User: The target is the YlbF family regulator from Tissierellia bacterium.

Target sequence: MSNPYDKARELARSIKESDAYQKFMEQKKLIDEDPETKTMLSDFQKRQYELQLKQMNEEELSEEDSKKLQELFQILSLNNKASDYLAAEYQFGLMMQEISKTLSDIIDE

Starting nanobody, numbered sequentially along the chain: QVQLVESGGGLVQAGGSLRLSCAASGITSSIILMAWYRQDPGKQRALVARITNSGSTDYDDSVKGRFTISRDNAKNTVHLQMNSLKPEDTAVYYCNADDYYAKKDYWGQGTQVTVSS

A model of the two together, with the target as the first chain:
Amino acid sequence: MSNPYDKARELARSIKESDAYQKFMEQKKLIDEDPETKTMLSDFQKRQYELQLKQMNEEELSEEDSKKLQELFQILSLNNKASDYLAAEYQFGLMMQEISKTLSDIIDE
Amino acid sequence: QVQLVESGGGLVQAGGSLRLSCAASGITSSIILMAWYRQDPGKQRALVARITNSGSTDYDDSVKGRFTISRDNAKNTVHLQMNSLKPEDTAVYYCNADDYYAKKDYWGQGTQVTVSS
């Protein structure tokens, strides 16, 4: 008998076996070995999360806040380890977005 | 708001070379990846080569050793050097760029590459 919970576990296993997941995990390991770069990435991710919360709370985002985040992104993009991490994170996110769309599409029939 | 303009396509004899160029304009500050894809009639676009901001590359097996992707991050320009061209390389080649924040990509109009025997 096939049930959704067993299939969800199979999907999770397939995700973990994917190139996108494995490349992302490899990049996370490389970042863990570089504390200076890890600190920069963590600060960037924290700022992204804080701006996300402002939007969810219907707070206005200042042009200065957005500009500062874009400037940090550009600095990180010039750092080889940070750039490769962000690219791997992006590609894994695209895979997860496609999977999420497949699941949500059953509601939109 | 990102526009991609390809150039460098054309007709070439087998064994020859071409250099494709793609320039990104508009709001390019969050582009994280640039790539070249090809499309054969009736098929989906297929990755040929991809490059990160750091210069890390990924190639389709059929072009390894013959094609080289490179980019100038300051200009958001990507190039594809195509050497030892074969008739099988005949296709429309598309430049592609991925935007980290929008989580979407942009495409150029495509440039035809034709390799005659």

Model: Every structure and binding outcome here is a prediction, with no measured affinity behind it.

User: What happens when the nanobody takes I32V, R50S and D98L together?

Model: I32 in CDR1 packs against target F73, L86, A87 and Y90, R50 in CDR2 grazes target Q91, and D98 in CDR3 hydrogen-bonds to target Y90. The trio is predicted to be harmless but no help, so the start remains the working design. V32 keeps only target A87, S50 has no lasting contact, and L98 rests on target Y90. Binder S30 now reaches target F73, perhaps offsetting some losses.

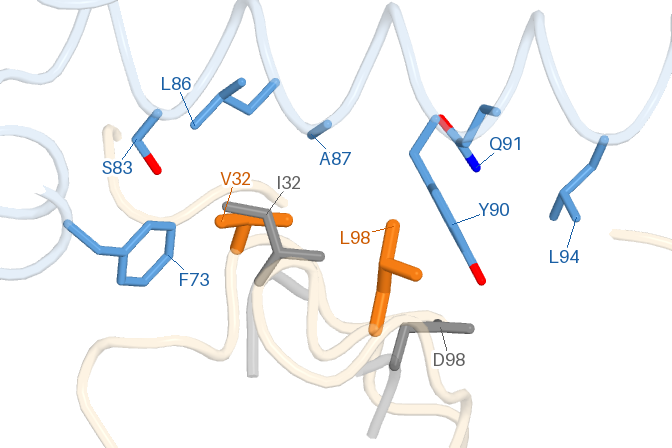
I32V and D98L near target F73, A87 and Y90, with old side chains gray, new ones orange and target residues blue. Only one of the repeated predictions is pictured each time, with dashes for its possible hydrogen bonds; the text follows the consensus of the predictions, so the two can differ.

User: What about I32V paired with D99E?

Model: Binder I32 lies on the target's hydrophobic patch around F73, while D99 in CDR3 only brushes target Y90. Predicted binding is far weaker, and no reliable pose emerges. Since I32V was tolerated in other company, suspicion falls on D99E, though it is not isolated.

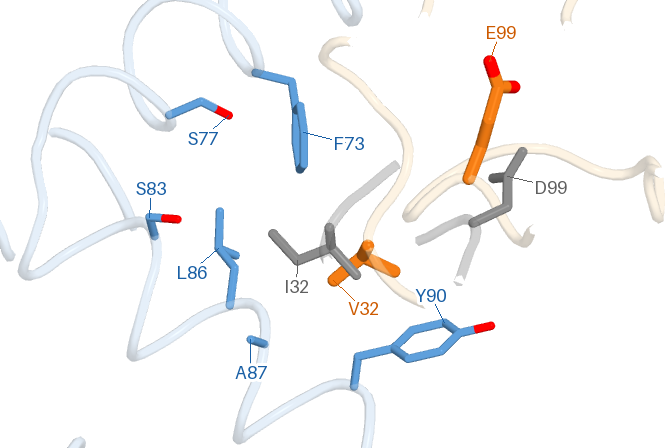
I32V and D99E with target F73, L86, A87 and Y90.

User: And S29V with S56R?

Model: S29 in CDR1 skims target Q70, F73 and Q74, and S56 in CDR2 hydrogen-bonds to target D84. This mutant falls far behind in the prediction, with no dependable placement. Arginine might seem a natural partner for aspartate, but it may be too long for a spot that fits serine. S29V could equally be responsible.

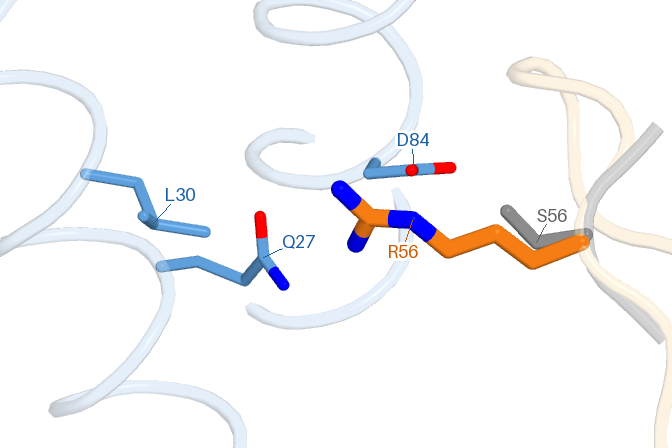
S56R, overlaid on the earlier design's pose, near target Q27, L30 and D84.

User: How do L33Y, N53H and D99E fare?

Model: L33 in CDR1 touches target A87, Y90 and Q91, N53 in CDR2 hydrogen-bonds to target S77, and binder D99 is at the fringe. The combination underperforms in silico, and its pose is uncertain. Rings may crowd sites that held smaller side chains, but the mutations cannot be judged separately.

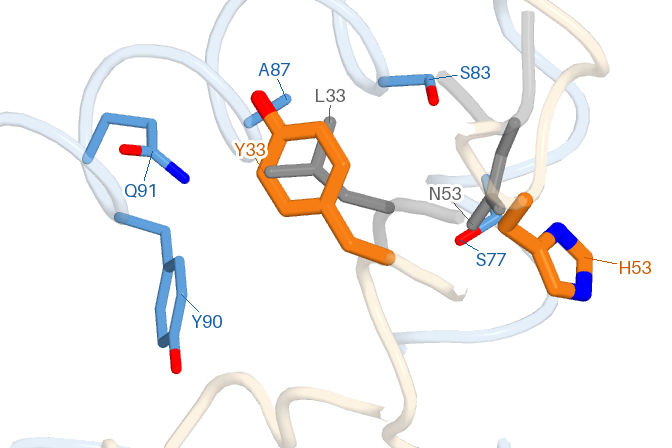
L33Y and N53H with target S77, A87, Y90 and Q91.

User: What does R50I do alone?

Model: Binder R50 makes only glancing contact with target Q91. The mutation is expected to reduce affinity sharply, leaving no trustworthy pose. So faint a contact does not explain this. Serine was tolerated here in combination, so the trouble may be isoleucine itself more than the missing arginine.

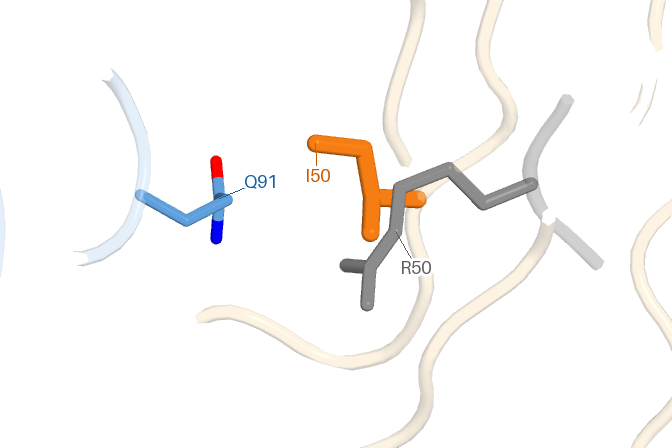
R50I beside target Q91.

User: Suppose we combine N53S, D58E and Y100T?

Model: Binder N53 bonds to target S77, and D58 in CDR2 grazes target K23. Y100 in CDR3 packs against target F44, F73, L86 and Y90 and hydrogen-bonds to E89. Predicted binding is much weaker, with no settled pose. A polar threonine may suit that hydrophobic pocket poorly, or serine may fall short of target S77.

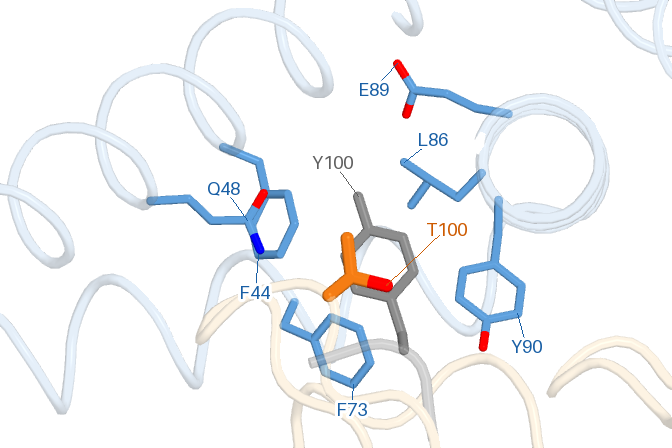
Y100T among target F44, F73, L86, E89 and Y90.

User: What about S56Y and Y101W?

Model: Binder S56 bonds to target D84, and Y101 in CDR3 lies against target F44 and L69. The pair comes out behind in the prediction and cannot be placed with confidence. Both mutations add bulk, which either site may lack room for.

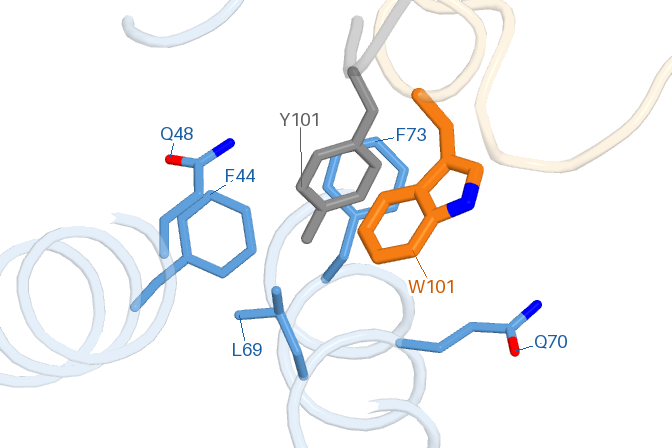
Y101W near target F44, L69 and F73.

User: And L33D, D58E and K104G?

Model: Binder L33 covers target A87, Y90 and Q91, while binder D58 and K104, in CDR3, just graze target K23 and Y90 respectively. The set is predicted to be very harmful, and no convincing pose forms. Burying a charge in place of leucine is a plausible cause, though glycine could also loosen CDR3.

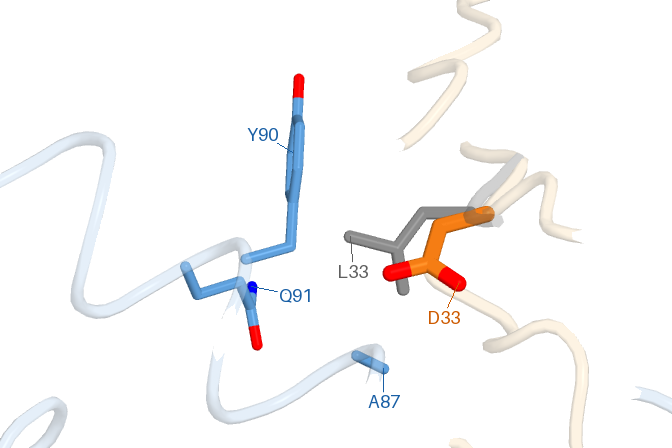
L33D, overlaid on the earlier design's pose, with target A87, Y90 and Q91.

User: What does Y100V do by itself?

Model: Binder Y100 spans target F44, F73, L86 and Y90, with a hydrogen bond to E89. The mutant outperforms the start in silico and becomes the working design. V100 keeps only target F73 and Y90, while binder N53 gains hydrogen bonds to target S83 and the backbone of S77. A compact hydrophobic side chain may let the nanobody seat better. Threonine has a similar shape, but it is polar and came with other mutations.

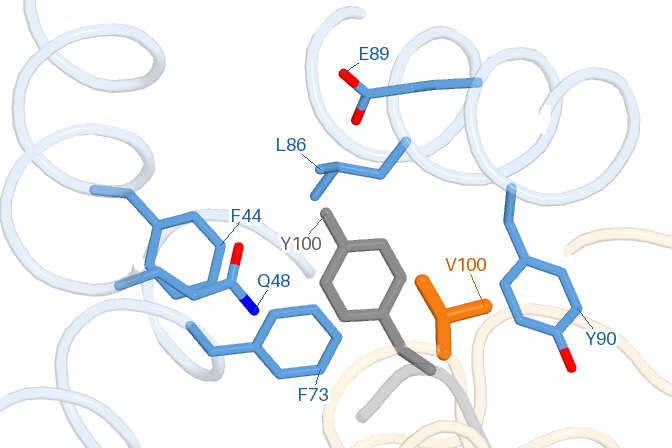
Y100V among target F44, F73, L86, E89 and Y90.

User: What if we add Y101P?

Model: Binder Y101 now contacts target F44, L69, Q70 and F73. Predicted binding is weaker, so tyrosine stays. P101 holds target Q70 and F73 and gains a backbone hydrogen bond to Q48, but gives up F44 and L69. Binder V100 also slips off target Y90. The new bond apparently cannot repay the lost packing.

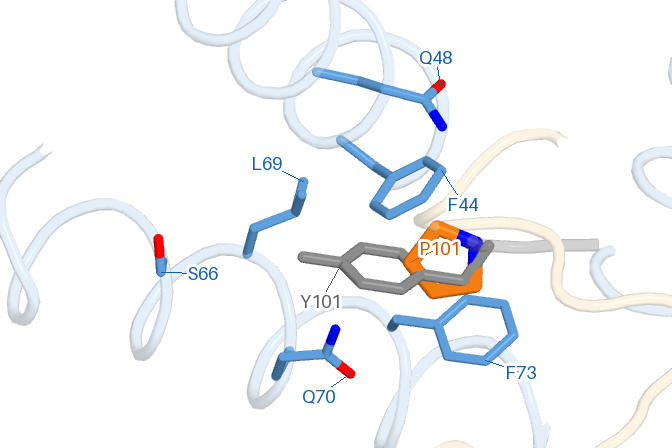
Y101P with target F44, Q48, L69, Q70 and F73.

User: And Y101P together with D98A and A102F?

Model: Binder Y101 has those same contacts, D98 leans on target Y90, and A102 in CDR3 has no steady partner. This mutant comes out ahead in the prediction, and all three mutations enter the working design. A98 stays on target Y90, P101 packs against target F44, L69 and F73 with its backbone bonded to Q48, and F102 reaches target S66, L69 and Q70. Binder R50 also gains a salt bridge to target D19. Phenylalanine may replace the aromatic packing that proline alone gave up, although D98A could contribute too.

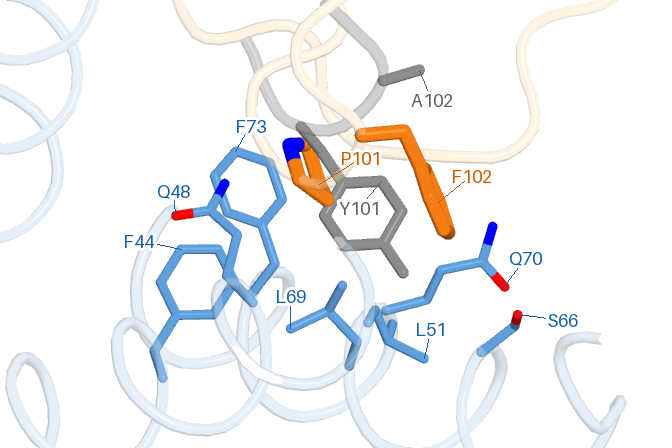
Y101P and A102F with target F44, Q48, S66, L69, Q70 and F73.

User: How does R50T fare from there?

Model: Besides its salt bridge to target D19, binder R50 packs against and hydrogen-bonds to target Q91. Predicted binding is essentially unchanged, and arginine stays. T50 only brushes target Q91, so the salt bridge seems dispensable. Small polar residues appear acceptable here, unlike isoleucine on the starting design.

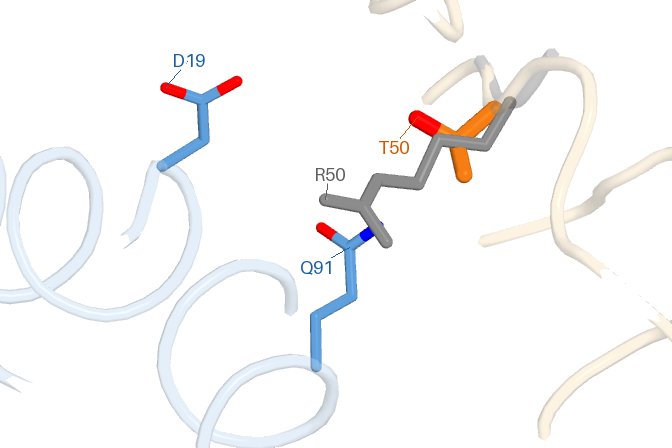
R50T with target D19 and Q91.

User: What about S54G, V100I and F102H?

Model: S54 in CDR2 touches target N80 and bonds to D84. Binder V100 packs against target F73 and Y90, and F102 against target S66, L69 and Q70. Together the mutations are expected to reduce affinity. I100 adds target L86, but G54 loses the bond to target D84 and H102 merely skims target L51 and Q70. Those losses probably outweigh the gain.

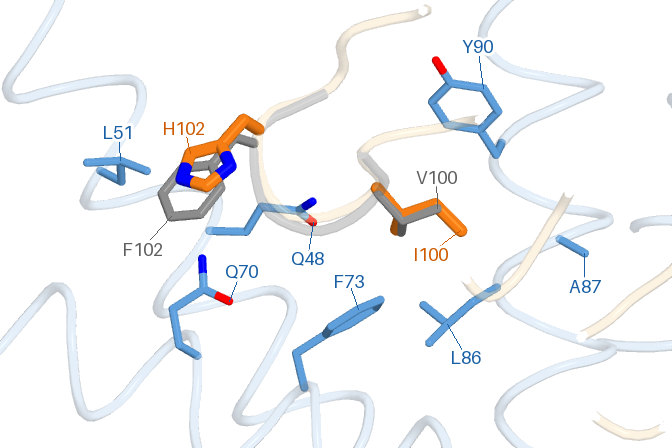
V100I and F102H near target L51, Q70, F73, L86 and Y90.

User: And I32M alone?

Model: Binder I32 nestles among target F73, S77, S83, L86 and A87. The mutant underperforms badly in silico. M32 keeps most of those contacts, but binder S29 and S30 lose their hydrogen bonds to target Q70 and Q74. The longer, flexible side chain may nudge CDR1 out of place.

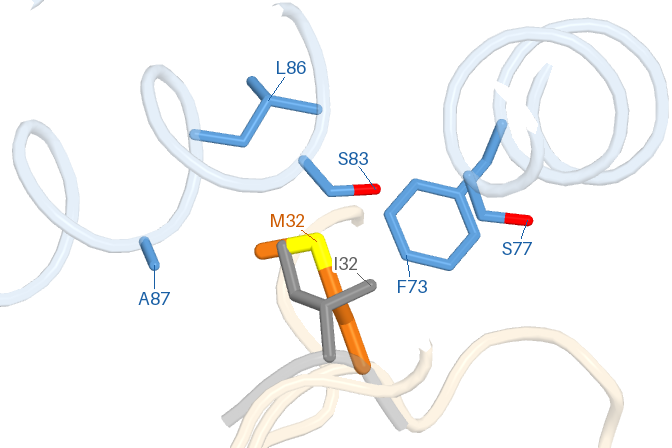
I32M among target F73, S77, S83, L86 and A87.

User: What does L33R do?

Model: Binder L33 now packs against just target Q91. The swap is predicted to be very harmful. R33 hydrogen-bonds to that glutamine, but binder S30 loses its bonds to target Q74 and S77, and binder I32 leaves S77. Accommodating a long, charged side chain probably shifts the loop.

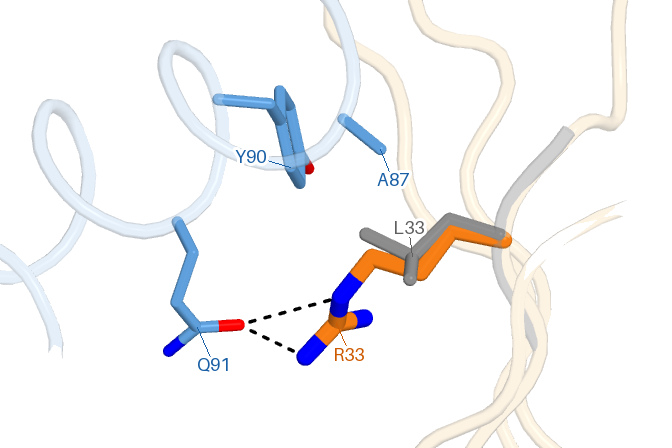
L33R with target A87, Y90 and Q91.

User: What about S30P with S54T?

Model: S30 in CDR1 touches target F73 and bonds to Q74 and S77, while binder S54 touches target N80 and bonds to D84. The pair is expected to enhance affinity and joins the working design. P30 trades hydrogen bonds for packing against target F73, Q74 and S77. T54 keeps its bond to target D84 and now packs against it too. Proline may stiffen CDR1 and threonine's methyl may fill a gap, but neither is tested alone.

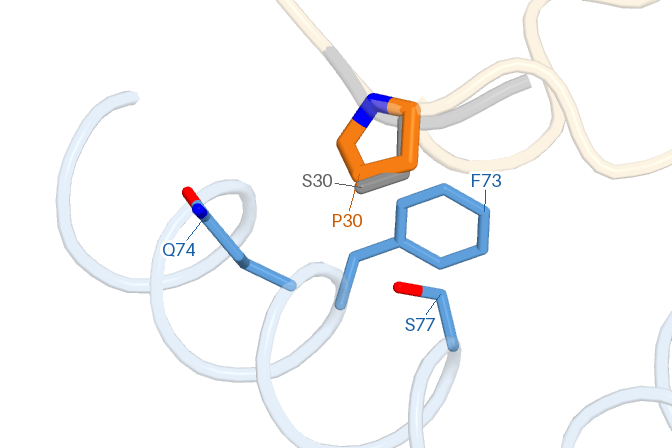
S30P beside target F73, Q74 and S77.

User: And A98S?

Model: Binder A98 rests on target Y90. The mutant comes out level in the prediction, so alanine is kept. S98 makes the same contact, while binder L33 gains packing on target Y90 and binder K104 loses its backbone bond to it. The added hydroxyl seems to offer nothing.

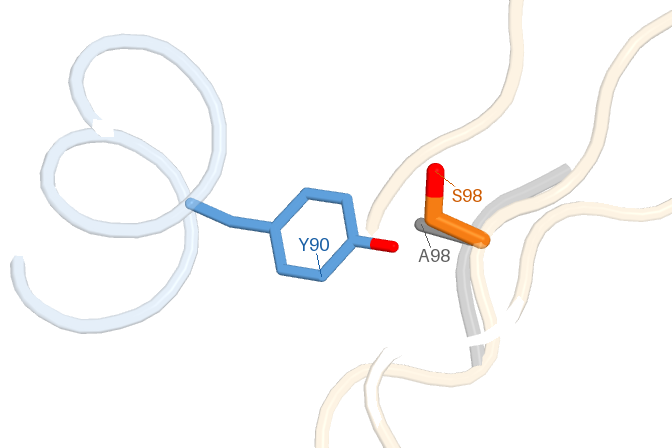
A98S beside target Y90.

User: How do I32V and T54S do together?

Model: Binder I32 contacts target F73, L86 and A87, and T54 packs against target N80 and D84, bonding to the latter. Predicted binding is weaker. V32 retains only target F73, and S54 keeps the hydrogen bond but not the packing on target D84. Each mutation removes a methyl group, and the looser fit probably explains the drop.

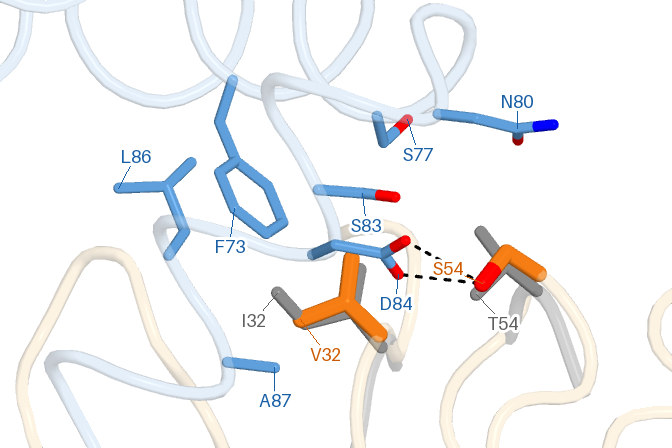
I32V and T54S with target F73, N80, D84, L86 and A87.

User: What about N53T with A98W?

Model: Binder N53 hydrogen-bonds to target S83 and the backbone of S77, and A98 sits against target Y90. This mutant lands far behind in the prediction. T53 loses those bonds and only grazes target S83. W98 still contacts target Y90, but binder I32 comes off target A87 and binder L33 off target Q91. The missing amide, the bulky ring or both could be responsible.

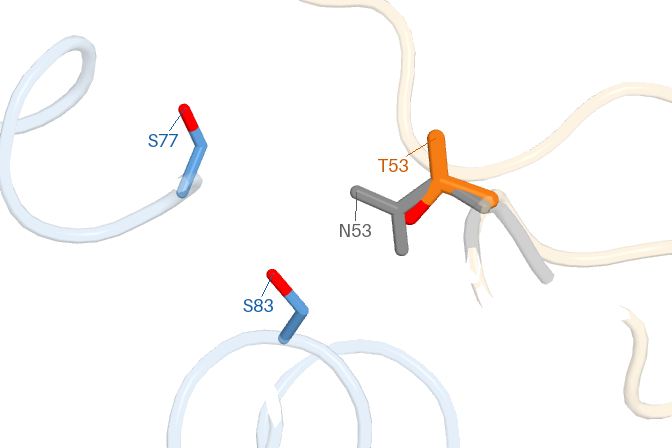
N53T with target S77 and S83.

User: Which design is best overall?

Model: It is the working design carrying S30P, S54T, D98A, Y100V, Y101P and A102F. Its predicted binding is far stronger than the start's, and its interface is modelled with confidence.

Final sequence: QVQLVESGGGLVQAGGSLRLSCAASGITSPIILMAWYRQDPGKQRALVARITNTGSTDYDDSVKGRFTISRDNAKNTVHLQMNSLKPEDTAVYYCNAADVPFKKDYWGQGTQVTVSS

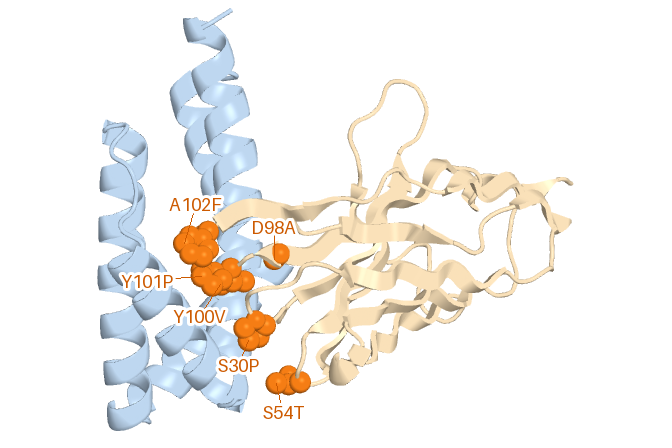
The whole final complex, with the target pale blue, the binder pale orange and side chains that differ from the start as orange spheres.

User: So what does this target want from a binder?

Model: The predictions favor close hydrophobic packing on its helices, centered on target F73 and extending to F44, L69, L86, A87 and Y90. On the binder, that means isoleucine at 32, leucine at 33 and a compact valine at 100. Proline at 101 is favored only alongside phenylalanine at 102 and alanine at 98, and proline at 30 is supported as a pair with threonine at 54.

At the polar edge, they favor short hydrogen-bonding side chains: binder N53 for target S77 and S83, and binder T54 for target D84. Binder position 98 accepts alanine or serine, and 50 accepts arginine or threonine.

The predictions argue against methionine at binder position 32, arginine at 33 and isoleucine at 50. Bulky residues at 56 or 98, other replacements at 33 or 53, D58E and D99E are also suspect, though only from combinations. Above all, the modelled gains seem to come from how well the loops seat together, so a new hydrogen bond is not worth disturbing the packing around it.